# Shaping an antibody interface against HipB

Our target is HipB, the antitoxin that counteracts the HipA toxin in Escherichia coli. The site we are looking at combines a loop near its N-terminus with the helix that follows.

Here is the target: MMSFQKIYSPTQLANAMKLVRQQNGWTQSELAKKIGIKQATISNFENNPDNTTLTTFFKILQSLELSMTLCDAKNASPESTEQQNLEW

And here is our starting antibody Fv: VH: QVQLQQSGPRLVRPSQTLSLTCAISGDSISSTSAAWSWIRQSPSRGLEWLGRTFYIDRFHNDYAVSVKSRITVNPDTSRNQFTLQLNSVTPEDTALYYCAREYSPKGPSFFYYLDYWGQGTLVTVSS VL: QSALTQPASVSGSPGQSITISCTGTSSLVILFLLLNWYQQHPDKAPKVLLYEVSKRPSGVSSRFSGSKSGNTASLTISGLQAEDQADYHCSSYGSDNTRVFGGGTKLTVL

Antibody residues carry HC or LC, for heavy or light chain, and are numbered sequentially along each chain; unprefixed residues belong to HipB. Every structure here is computed, as is every verdict on binding, and nothing is measured.

At the start, HC Phe54, HC Ile56 and HC His60 gather around Tyr8. HC Phe110 lies against the helix, while the light chain reaches both the N-terminal loop and the helix at Leu19 and Gln23. Each step modifies the working design, meaning the best so far, and is compared with it.

## 1. HC P108G + LC P57L + LC S95F

This combination is predicted to be neutral. HC Gly108 makes a backbone hydrogen bond to Ser9, which the proline only grazes, and LC Phe95 rests on Phe4, where the serine has little contact. LC position 57 has no stable contact either way. The additions bring no net gain, so we keep the starting design.

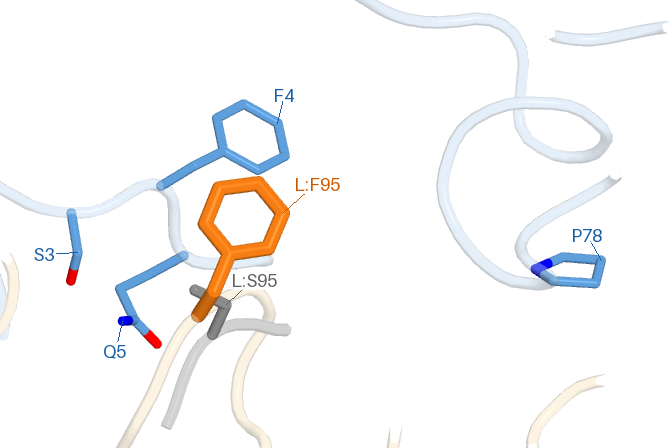
LC S95F beside Ser3, Phe4, Gln5 and Pro78, with the old side chain gray, the new one orange and target residues blue. In every panel, a dashed line is a polar contact in that particular model; the discussion ignores those that don't recur across predictions.

## 2. HC H60I + LC V29H + LC S95Y

These substitutions come out behind in the prediction. They replace the histidine against Tyr8 and the valine against Met2, and enlarge LC position 95. The variant cannot be placed reliably on HipB, so the cause stays open.

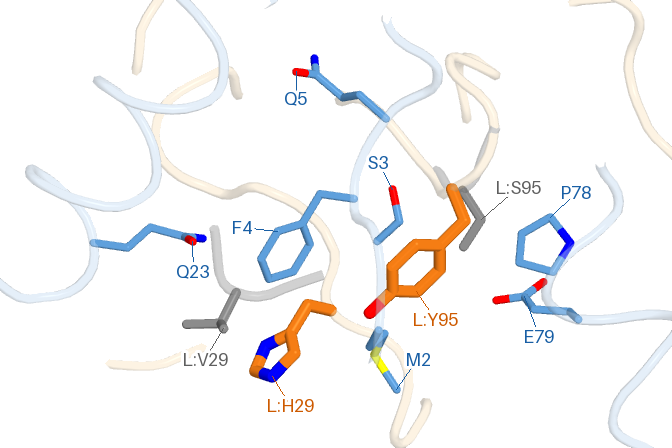
LC S95Y + LC V29H, with target residues including Met2, Ser3, Phe4 and Gln5.

## 3. HC P108G + LC L28D + LC L31Y

This set is predicted to boost binding, and we carry it forward. Where LC Leu31 simply leans on Gln5, the tyrosine also hydrogen-bonds to it and reaches Ala16 and Leu19. An aromatic ring with a hydroxyl suits such a patch, where a polar amide adjoins nonpolar side chains. HC Gly108 and LC Asp28 make little or no contact, so the tyrosine is the likeliest contributor, though it is not tested alone.

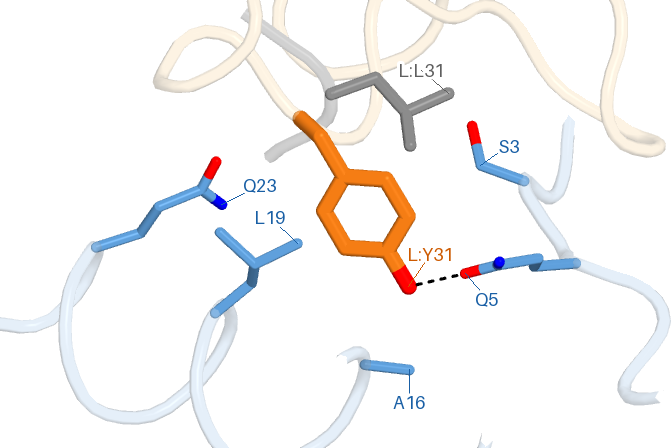
LC L31Y among Ser3, Gln5, Ala16, Leu19 and Gln23.

## 4. HC I56M + LC Y31E + LC L33S

Here we expect a far weaker binder. The original residues cover Tyr8, the Gln5 patch and, through LC Leu33, the helix at Leu19, Gln22 and Gln23. No dependable arrangement emerges for the variant. Plausibly, a charged glutamate and a small serine are poor partners for Leu19.

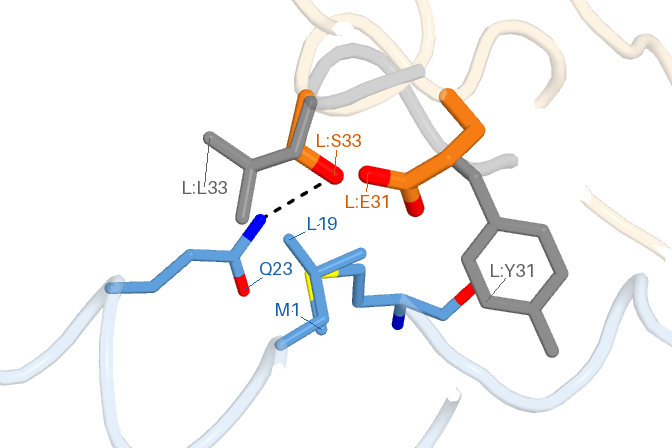
LC L33S + LC Y31E near Met1, Leu19 and Gln23, with the old binder superimposed on the new pose.

## 5. LC D96G

This substitution is predicted to be beneficial and joins the working design. That may surprise you, because the aspartate forms a salt bridge with Lys6 and rests against Phe4. Glycine gives up both, keeping only the backbone hydrogen bond with Phe4. Flexibility may help in this version of the antibody, but the contacts do not explain the gain.

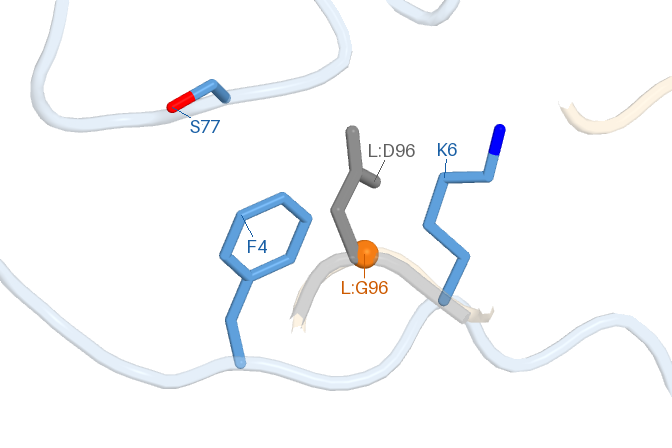
LC D96G beside Phe4, Lys6 and Ser77.

## 6. LC S95F

On its own, this substitution is predicted to diminish binding. The serine now sits against Ser3 and hydrogen-bonds to the Phe4 backbone. Phenylalanine touches Met1, Met2, Ser3 and Pro78 but loses that bond, and LC Tyr31 loses Leu19. Perhaps the bulk disturbs neighboring contacts that have formed since step 1, where it was tolerated in combination.

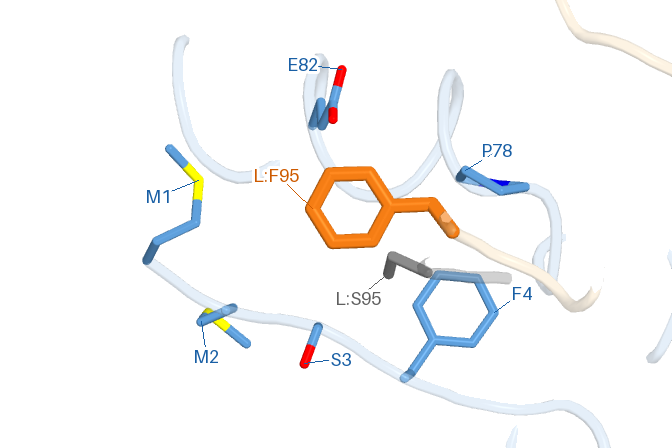
LC S95F with target residues including Met1, Met2, Ser3, Phe4 and Pro78.

## 7. LC G94A

The prediction comes out level. Neither residue holds a lasting contact with HipB. The antibody shifts, gaining hydrogen bonds to Ser3 while LC Phe32 loses its bond to Gln23. That looks like an even trade, and glycine stays.

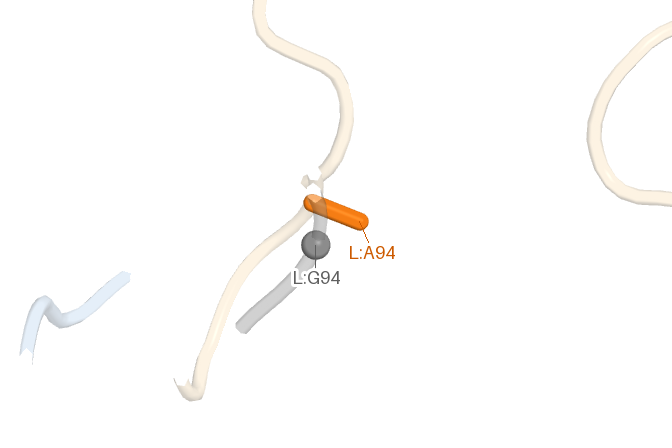
LC G94A, with no target residue close enough to draw.

## 8. HC S109G

Predicted binding is about unchanged. The serine only brushes Gln12 and Asn15, whereas the glycine and neighboring HC Gly108 bond to Gln12 through their backbones. But the antibody moves, and LC Tyr31 loses its packing against Gln5 and Leu19, possibly cancelling the benefit. We leave the working design as it is.

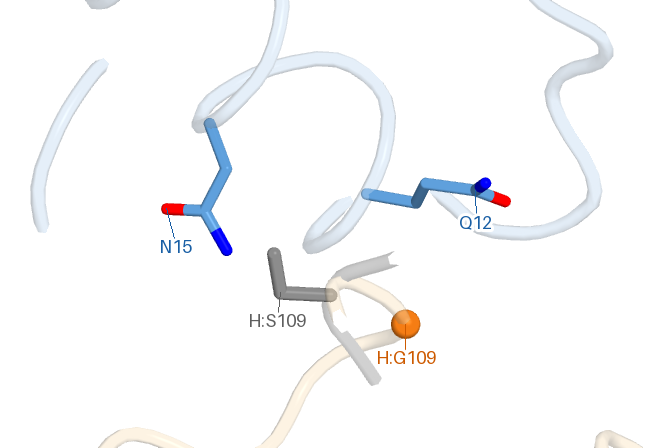
HC S109G next to Gln12 and Asn15.

## 9. HC N61Y

This change is predicted to be neutral, and we do not keep it. Tyrosine, like asparagine, merely skims Lys6 and Tyr8. Contacts shuffle elsewhere, but the larger ring apparently finds nothing more to hold.

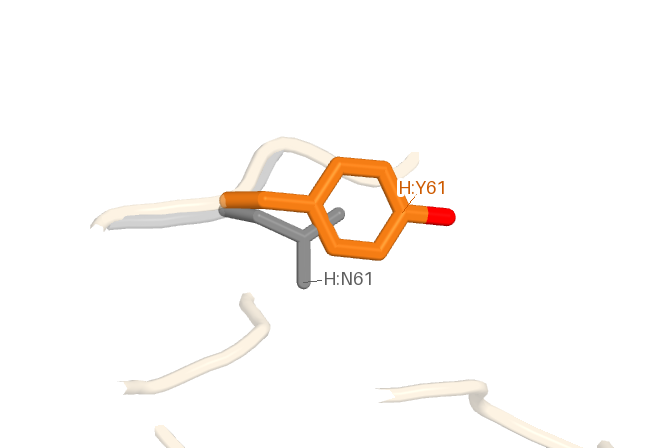
HC N61Y, with no target residue within drawing distance.

## 10. HC F54Y + HC H60W + LC S27K + LC G96V

This variant is expected to be a weaker binder. HC Trp60 preserves the contact with Tyr8 and LC Lys27 the bond to Ser3, but HC Tyr54 largely lets go of Tyr8. LC Val96 adds packing against Lys6 and Pro78. Meanwhile, Lys6 loses its salt bridge to HC Asp62 and ends up near HC Lys68. Repulsion between those lysines could contribute, though we cannot single out a substitution.

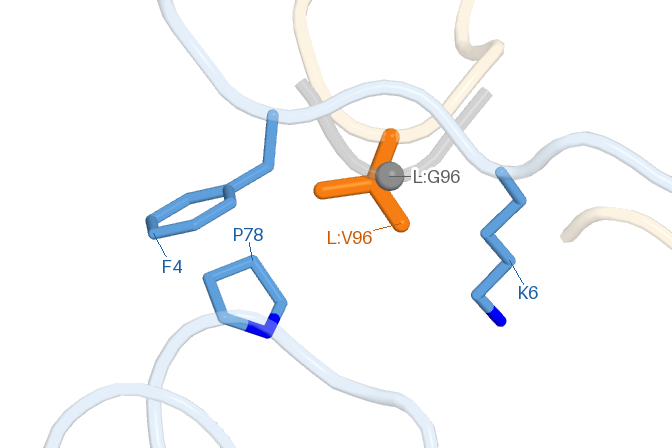
LC G96V beside Phe4, Lys6 and Pro78.

## 11. HC S109G + HC F111P + LC P57L + LC R99T

Together, these come out ahead in the prediction and enter the working design. Notice that none of the new residues steadily touches HipB, and the packing of HC Phe111 against Gln5 and Leu19 disappears. The gains lie elsewhere: HC Lys106 meets Thr11 and makes a backbone hydrogen bond to Gln12, and HC Asn61 makes one to Lys6. Glycine and proline may reshape the third heavy-chain loop, but the credit belongs to the group.

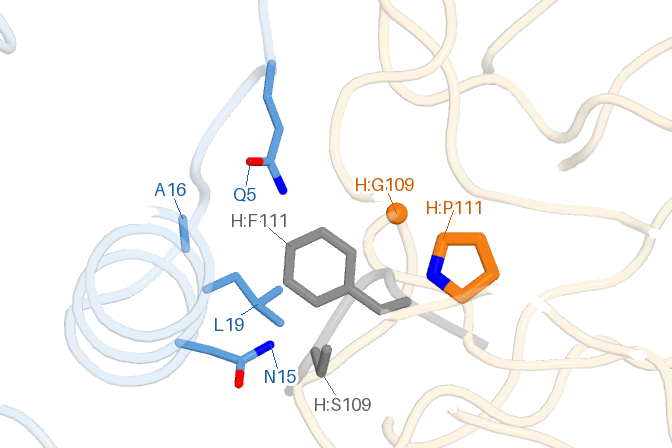
HC F111P + HC S109G near Gln5, Asn15, Ala16 and Leu19.

## 12. LC Y31F + LC Y93L + LC S95E + LC N97Y

This set is predicted to be strongly deleterious. Every residue it replaces makes a hydrogen bond: the tyrosines to Gln5, the serine to the Phe4 backbone and the asparagine to the Lys6 backbone. Dismantling that network is a reasonable explanation, although the new complex is too uncertain to interpret.

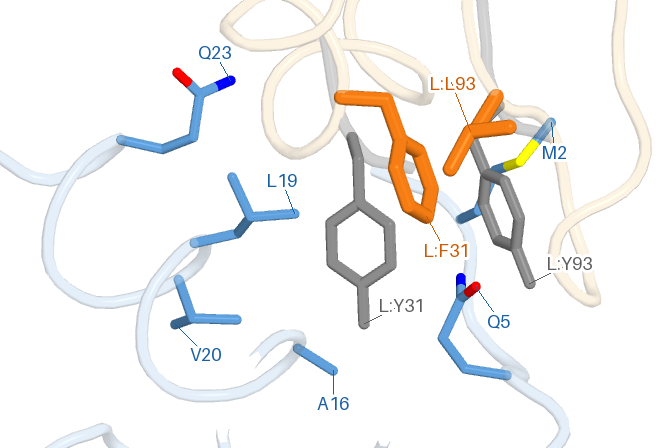
LC Y31F + LC Y93L, with target residues including Gln5, Ala16, Leu19 and Val20.

## 13. HC K106T

We expect about equal binding here. Threonine retains lysine's contacts with Thr11 and Asn15 and its backbone bond to Gln12, which suggests that the positive charge is dispensable. The lysine stays.

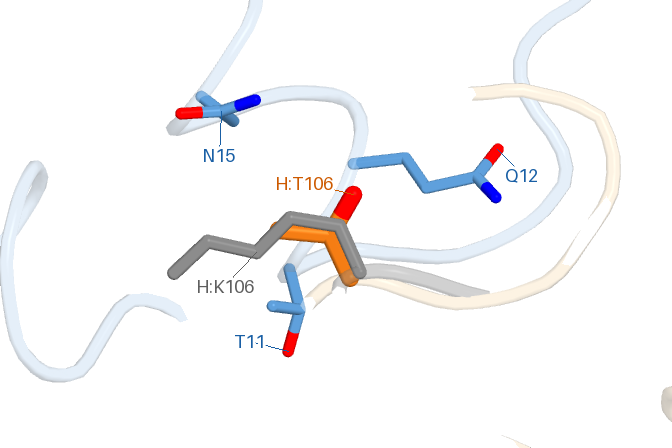
HC K106T against Thr11, Gln12 and Asn15.

## 14. HC K106D + LC Y31F + LC L33P

These substitutions are predicted to diminish binding sharply. HC Asp106 bonds to Asn15 but loses the bond to Gln12. LC Phe31 still lies against Gln5 and Leu19, yet has no hydroxyl for hydrogen bonding. LC Pro33, lacking a backbone NH, loses the bond to Gln23. Much of the packing survives, so the lost polar contacts are plausible culprits.

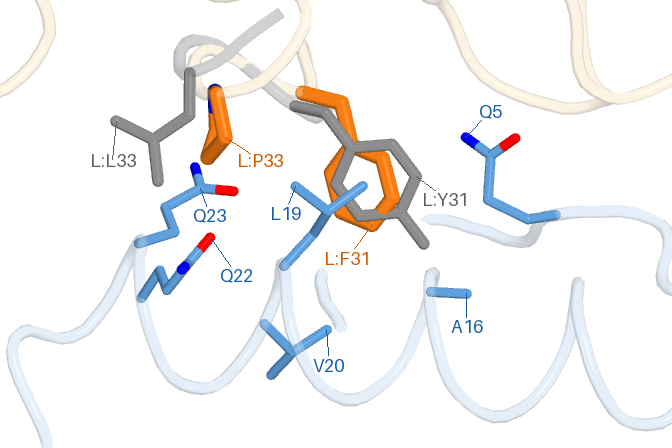
LC Y31F + LC L33P, with target residues including Gln5, Leu19, Gln22 and Gln23.

## 15. LC G96D

This reversal is predicted to be neutral, so glycine remains. Aspartate recovers its Lys6 salt bridge and Phe4 packing, while HC Asn61 loses its bond to Lys6. Compare step 5: glycine's advantage seems to depend on the surrounding sequence.

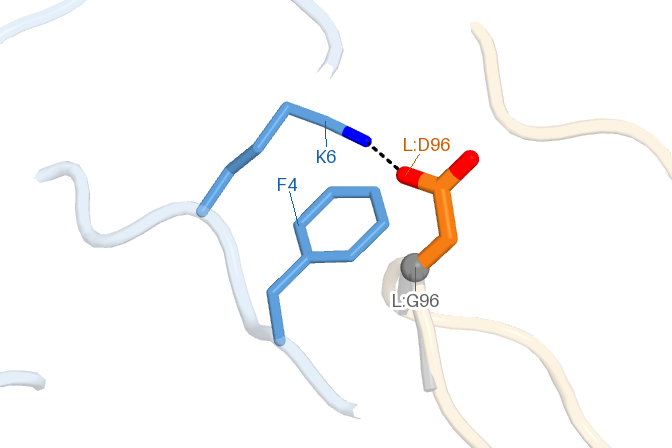
LC G96D beside Phe4 and Lys6.

## 16. LC S95G

The prediction is roughly a tie, and we retain serine. Glycine gives up the Ser3 packing and Phe4 hydrogen bond, while the heavy chain picks up contacts from Ser77 to Glu79. The serine's bond therefore looks replaceable, which points toward bulk as the trouble in step 6.

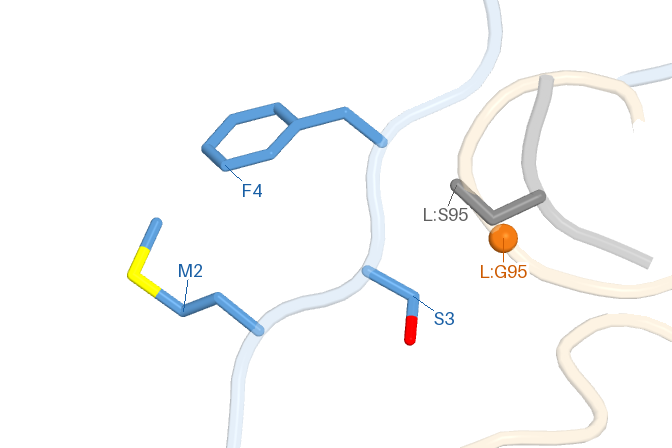
LC S95G near Met2, Ser3 and Phe4.

## What HipB wants from a binder

The best design comes from step 11 and carries HC P108G + HC S109G + HC F111P + LC L28D + LC L31Y + LC P57L + LC D96G + LC R99T. It is expected to be a far stronger binder than the start, with moderate confidence in the modelled interface.

Here is its sequence: VH: QVQLQQSGPRLVRPSQTLSLTCAISGDSISSTSAAWSWIRQSPSRGLEWLGRTFYIDRFHNDYAVSVKSRITVNPDTSRNQFTLQLNSVTPEDTALYYCAREYSPKGGGFPYYLDYWGQGTLVTVSS VL: QSALTQPASVSGSPGQSITISCTGTSSDVIYFLLLNWYQQHPDKAPKVLLYEVSKRLSGVSSRFSGSKSGNTASLTISGLQAEDQADYHCSSYGSGNTTVFGGGTKLTVL

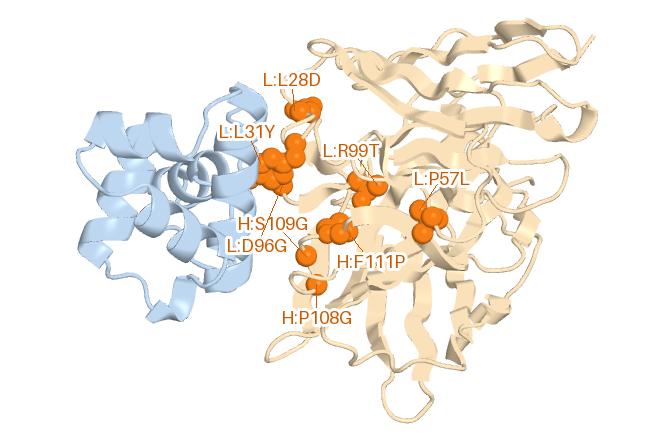
The whole final complex, with HipB pale blue, the antibody pale orange and side chains that differ from the start as orange spheres.

So what do the predictions favor? Around Gln5, they favor aromatics that can hydrogen-bond, LC Tyr31 and LC Tyr93, although that evidence comes from combined substitutions. Leu19 is covered by nonpolar HC Phe110, LC Leu33 and LC Leu34. Tyr8 rests against HC Phe54, HC Ile56 and HC His60, and Lys6 pairs with acidic HC Asp62.

The favored design also uses its backbone, with HC positions 106 to 108 bonding to Gln12, the first light-chain loop to Gln23 and LC position 96 to Phe4. There is some latitude: lysine or threonine at HC 106, glycine or aspartate at LC 96, and serine or glycine at LC 95.

The predictions argue against bulk at LC 95, and against combinations that strip Gln5 of its hydrogen-bond partners or put serine or proline at LC 33. Judge any new contact by what the rest of the interface gives up to make it.